The target is a bacterial DUF4440 domain-containing protein.

Target sequence: MTSSATPSALAETAELADPRAEQIRDRERARLQALVEGDIAAASALHADDFQLVTPIGALLTKAQYLGAVSAGEIDYLAWEPGPIEVRLAGPAATIRYRAELEVVFGGHHVARTAYWHTDSYELNEGGWQAVWSQATEIR

Starting minibinder sequence: MEEFRALYRRILEIIENQRILVALGRAGPDELAILRFHEEVARELAAVIENAGATGEAAEARRAETLRRARAGVVLYEFNVPKPDQ

Computed backbone of the complex, before any changes:
Amino acid sequence: MTSSATPSALAETAELADPRAEQIRDRERARLQALVEGDIAAASALHADDFQLVTPIGALLTKAQYLGAVSAGEIDYLAWEPGPIEVRLAGPAATIRYRAELEVVFGGHHVARTAYWHTDSYELNEGGWQAVWSQATEIR
Amino acid sequence: MEEFRALYRRILEIIENQRILVALGRAGPDELAILRFHEEVARELAAVIENAGATGEAAEARRAETLRRARAGVVLYEFNVPKPDQ
Repeated sequence: MTSSATPSALAETAELADPRAEQIRDRERARLQALVEGDIAAASALHADDFQLVTPIGALLTKAQYLGAVSAGEIDYLAWEPGPIEVRLAGPAATIRYRAELEVVFGGHHVARTAYWHTDSYELNEGGWQAVWSQATEIR
Repeated sequence: MEEFRALYRRILEIIENQRILVALGRAGPDELAILRFHEEVARELAAVIENAGATGEAAEARRAETLRRARAGVVLYEFNVPKPDQ
């Protein structure tokens, strides 16, 4: 088994193929899809009870405030397209980072398609990995 | 009616903050468009409050739409407009 490949190549392959990292990538993609679709039940399951969002201009929203705004159509994500998602795991905690383009309407006010760096914190809870903190910075 | 008055006070506060950004030279065309949105919402709230005794389908529809727009206006501010002292 190990004798058929160099130790370096086997070690790198094993590290890159961590199934927990791919689970978290799947969770983030599902989280964005739920928000775009306005599927609040699905979105709620993917956000921790104490989830907080830091908006691009530094306001802080609780889970209830954020998902309430999406549910009411006050935030209407038209598209949210993530690129490759990088994952750093540390036991029951993870940090993810990726670039994404998103397009959003706020109560009829359209914000044109814009690229952001996204950094999110994840924690492993009883129902699986959930987002705990989410923050984005506009790419100029 | 209590919620409409609370939203009106909040929207006026938001407008005041935005006008400070304008005075400081920190408002480009996008920020000015957001300010105009809030000014329009403020006028709609004032009209709803002024006509609090109005009844019928048209009055109820106006109140519902104004409520929706005012709530969305608070979120718009929180996502897009920096505070004046930043």

All structures and binding effects described here are computed rather than measured.

Q: How does the P82I variant bind compared with the starting design, our first template?

A: It is predicted to bind far more weakly. Binder Pro82, in a loop, only grazes target Ile57. With isoleucine there, the binder cannot be placed reliably on the target. So light a contact hardly explains the loss; proline may instead matter for the loop's shape.

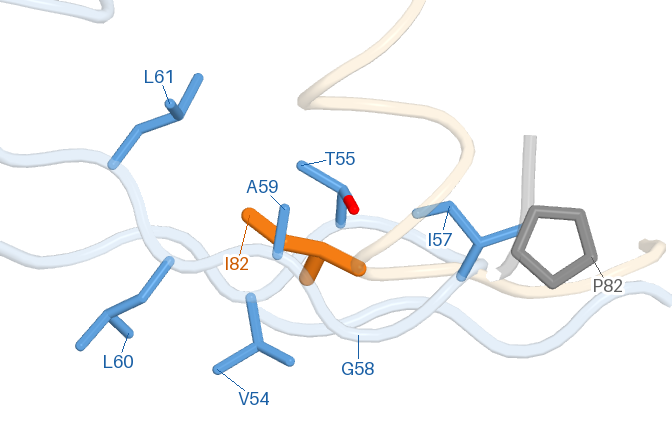
P82I overlaid on the template's pose near target Thr55, Ile57 and Leu61, with the old side chain gray, the new one orange and target residues blue. Here and below, any dashes link polar atoms that lie close in one sampled model; the discussion ignores those that don't recur across predictions.

Q: Would the F79D variant outcompete the template for the target?

A: No, it is expected to lose by a wide margin. Phe79, on binder helix 3, nestles among target Leu53, Thr55, Leu61, Tyr66, Ile75 and Phe106. Aspartate yields no dependable bound structure, probably because a short, charged side chain cannot fill this largely hydrophobic pocket and is costly to bury.

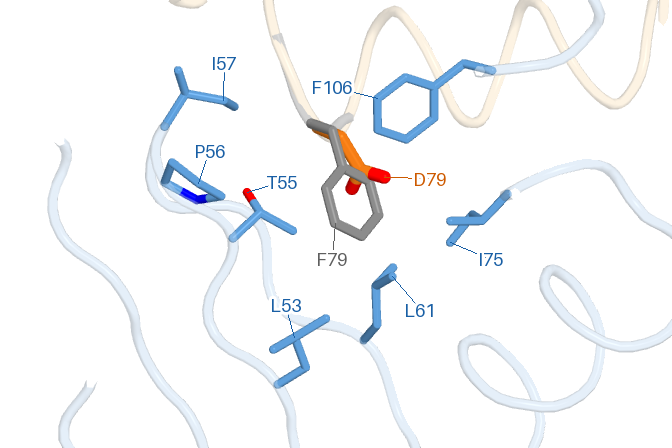
F79D overlaid on the template's pose, with target Leu53, Leu61, Ile75 and Phe106.

Q: With D30R, would the binder hold the target more firmly?

A: Yes, far more firmly by prediction, and this variant becomes the template. Asp30, on binder helix 2, has no lasting target contact, whereas Arg30 forms a salt bridge with target Glu138, despite lying near the like charge of target Arg140. The gain could come from adding a positive charge near Glu138, removing a negative one, or both.

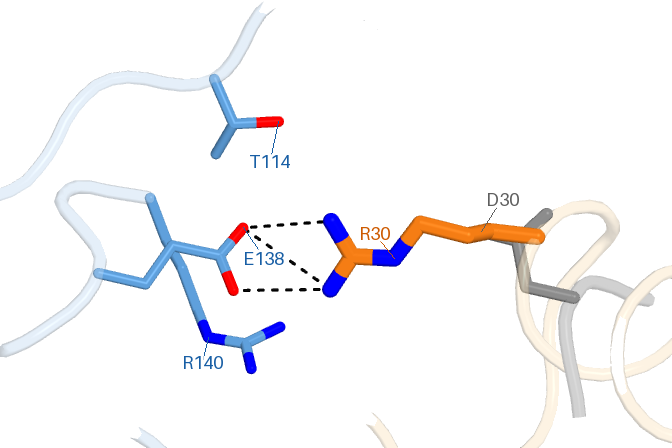
D30R with target Thr114, Glu138 and Arg140.

Q: Does the P82R variant outperform the template at binding?

A: No, it is computed to underperform. Binder Arg82 rests against target Ile57, which proline only brushes, but the closer contact does not pay off. Since a hydrophobic and a charged replacement both do worse, proline's constraint on the loop backbone is plausibly what counts.

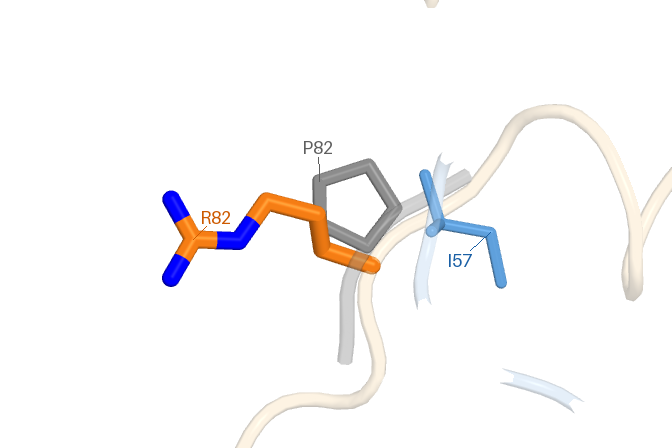
P82R beside target Ile57.

Q: Would V75L be a gain or a loss for binding?

A: A predicted gain, so it joins D30R in the template. On binder helix 3, valine and leucine both lie against target Ile75 and Phe106. Nearby, binder Ala72 picks up target Phe106, while binder Phe79 loses target Tyr66. The longer leucine may fill this hydrophobic patch better and subtly reseat the helix.

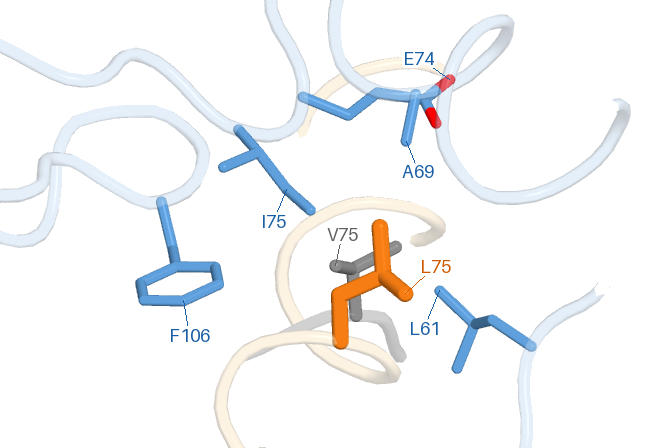
V75L among target Leu61, Ala69, Ile75 and Phe106.

Q: How does the F79M variant compare with the template in binding?

A: It is modelled as binding more weakly, so Phe79 stays. The binder's ring reaches target Leu53, Thr55, Leu61, Ile75 and Phe106, but methionine keeps only Phe106. A new contact between binder Leu75 and target Leu61 does not make up the difference. Hydrophobicity alone seems insufficient here: a slim, flexible chain covers the pocket less well than a broad ring.

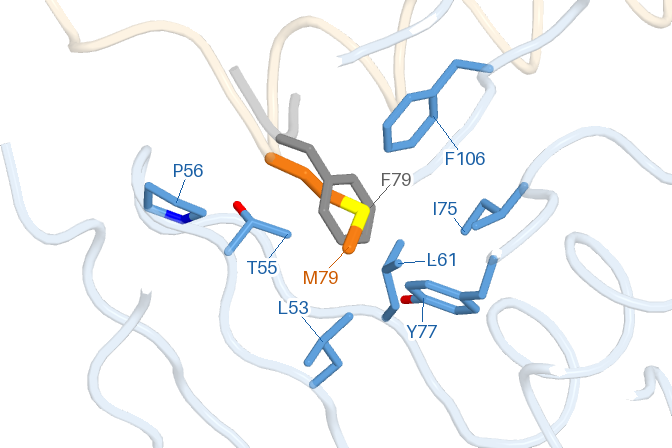
F79M with target Leu53, Thr55, Leu61, Ile75 and Phe106.

Q: Would the R30S variant beat the template in competition for the target?

A: No, it is expected to lose. Binder Ser30 gives up the salt bridge to target Glu138 and finds no stable partner. Binder Leu75, Tyr77 and Glu78 gain contacts with target Leu61, Ile57 and Thr55, respectively, but these apparently do not compensate for the replacement.

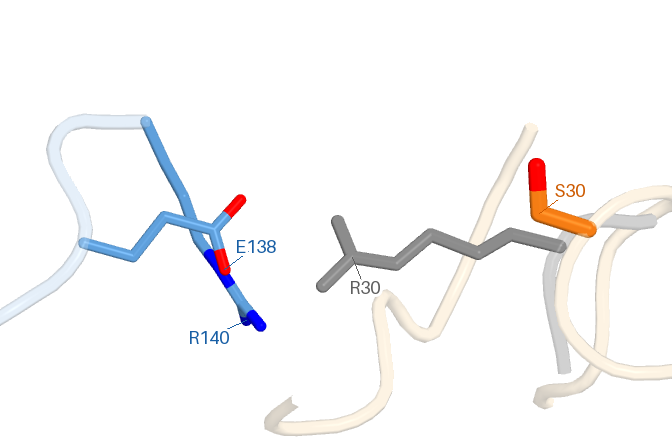
R30S near target Glu138 and Arg140.

Q: Would R30N give the binder a firmer hold?

A: No, the predicted hold is about the same, and Arg30 is kept. Binder Asn30 also lacks the bridge to target Glu138, or any persistent target contact, so that bridge is not essential. Much of the benefit of D30R may therefore come from removing aspartate. The contacts do not explain why asparagine fares better than serine.

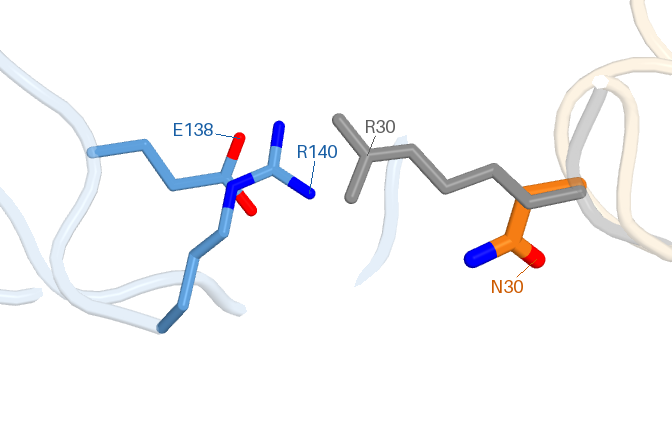
R30N near target Glu138 and Arg140.

Q: Does the F37S variant bind better than the template?

A: No, they are computed to perform alike, and the template stands. Phe37, on binder helix 2, leans on target Gly107 and His109, while serine retains only His109. Binder Arg69 also loses its hydrogen bond to the target Gly107 backbone. Neither that bond nor this ring appears to contribute much.

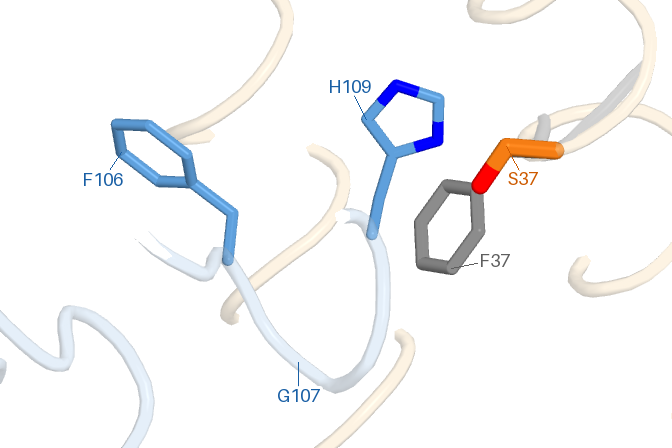
F37S with target Phe106, Gly107 and His109.

Q: Is A72G a gain or a loss for binding?

A: A computed gain, and the edit is carried forward. Ala72, on binder helix 3, presses against target Glu74 and Phe106; glycine just skims these and Gly107. The hydrogen bond from binder Arg69 to the target Gly107 backbone disappears too. Glycine usually costs helix stability, but here removing the methyl group may relieve crowding and let the helix settle better.

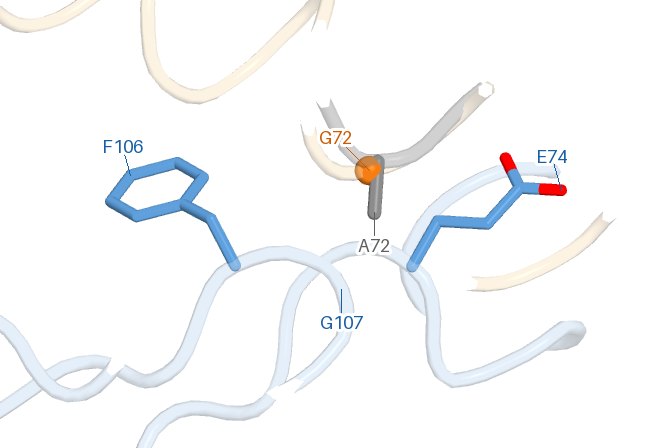
A72G facing target Glu74, Phe106 and Gly107.

Q: How does the G72M variant bind relative to the template?

A: Far more weakly, the prediction says. Binder Gly72 sits lightly against target Glu74, Phe106 and Gly107, and with methionine no trustworthy complex emerges. The order of glycine, then alanine, then methionine suggests there is very little room for a side chain.

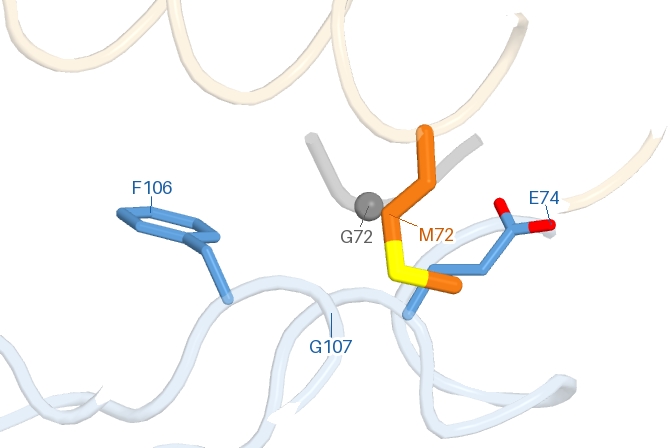
G72M overlaid on the template's pose, with target Glu74, Phe106 and Gly107.

Q: Would the R69I variant outcompete the template?

A: Plausibly not; they are predicted to be evenly matched, and Arg69 remains. In this template, that residue on binder helix 3 only grazes target Gly107, and isoleucine does the same. Trading a charge for a branched hydrocarbon seems to matter little at such a peripheral spot.

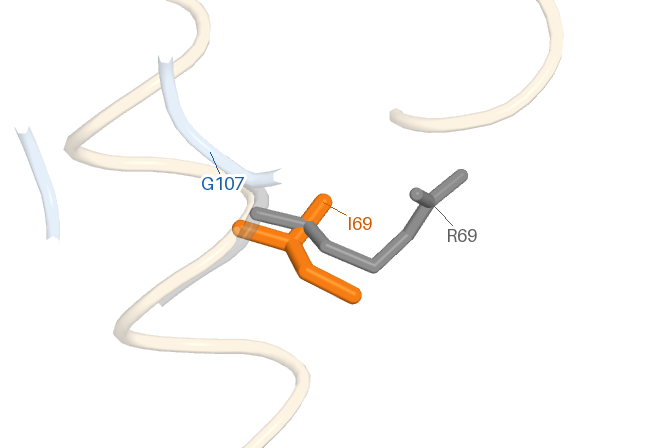
R69I beside target Gly107.

Q: With E31D, would the binder grip the target more firmly?

A: No, the modelled grip is about as firm as before, so the edit is not kept. Neither Glu31 nor Asp31, on binder helix 2, contacts the target consistently. The edit shortens the side chain and preserves its charge, presumably changing little that the target encounters.

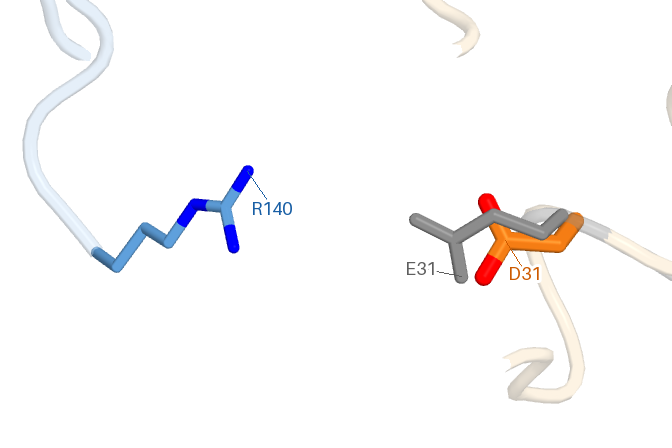
E31D with target Arg140.

Q: Does the I34E variant outperform the template?

A: No, its predicted binding is weaker. On binder helix 2, both isoleucine and glutamate lie against target His109. Binder Arg68, Tyr77 and Glu78 even add contacts with target Glu74, Ile57 and Thr55, respectively. The contacts alone do not account for the loss, but partly shielding a carboxylate from water may be costly.

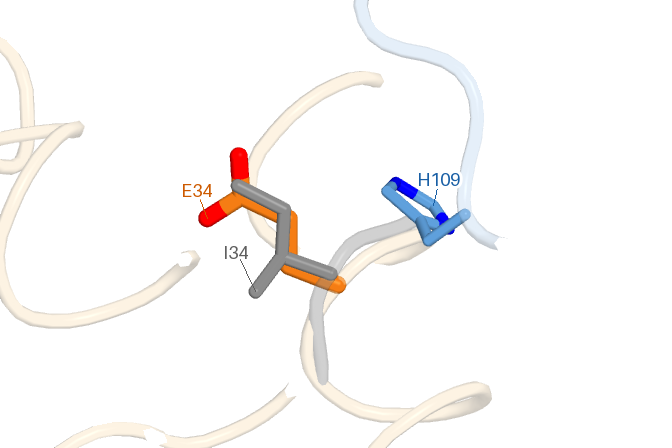
I34E beside target His109.

Q: Would I34F be a gain or a loss for binding?

A: Neither, by prediction, and Ile34 stays. Binder Phe34 rests on target His109, as isoleucine does. Taken with the glutamate result, this suggests that the position prefers a nonpolar side chain but is tolerant about its shape.

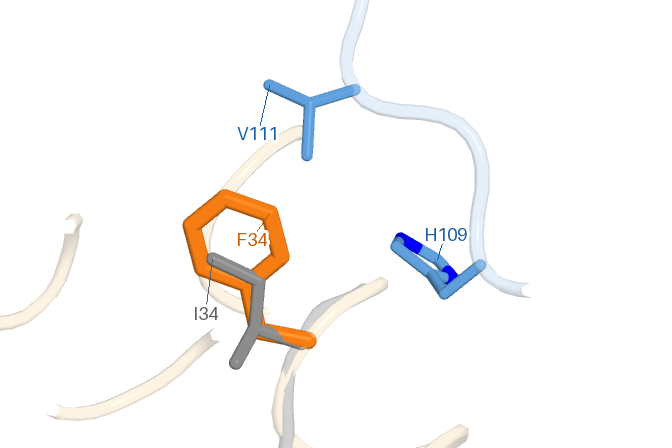
I34F with target His109 and Val111.

Q: How does the N80F variant bind compared with the template?

A: It is expected to bind about equally well, so the template is unchanged. Asn80, on binder helix 3, lightly brushes target Ile57, Phe106, Val111 and Tyr116, while phenylalanine sits squarely against Phe106 and Val111. Binder Arg68 also gains target Glu74, and binder Phe79 gains target Pro56. Why the added contact brings no advantage is unclear.

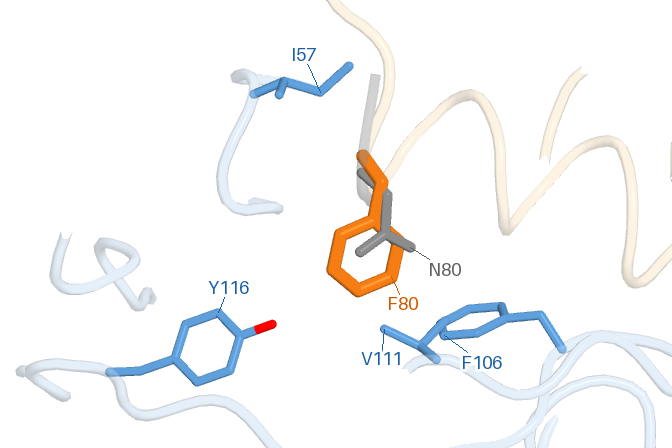
N80F among target Ile57, Phe106, Val111 and Tyr116.

Q: Which design comes out best overall?

A: The variant carrying D30R+V75L+A72G, which is predicted to bind far better than the start and has a confidently modelled interface.

Final sequence: MEEFRALYRRILEIIENQRILVALGRAGPRELAILRFHEEVARELAAVIENAGATGEAAEARRAETLRRARGGVLLYEFNVPKPDQ

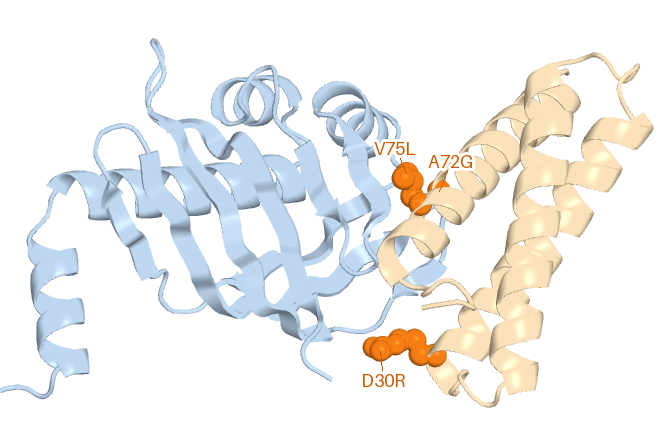
The whole final complex, with the target pale blue, the binder pale orange and the D30R+V75L+A72G positions as orange spheres.

Q: What does this target want from a binder?

A: The predictions favor a helix that lays hydrophobic side chains over the target surface around Ile75 and Phe106. On binder helix 3, that means the aromatic Phe79 reaching target Leu53, Thr55 and Leu61, leucine rather than valine at position 75, and glycine at 72, where space seems tight. Binder Leu76 covers target Phe106 and His109, binder Arg71 forms a salt bridge with target Glu74, and binder Glu78 makes a backbone hydrogen bond to target Thr55, though no variant tests these positions.

On binder helix 2, the predictions favor a nonpolar residue at 34, against target His109, and arginine at 30, near target Glu138, with asparagine doing about as well. Proline is preferred at binder loop position 82, while positions 31, 37, 69 and 80 each tolerate the one replacement tried.

In the binder, they disfavor aspartate or serine at 30, glutamate at 34, bulk at 72, aspartate or methionine at 79, and isoleucine or arginine at 82. Extra contacts alone are no guarantee of better predicted binding.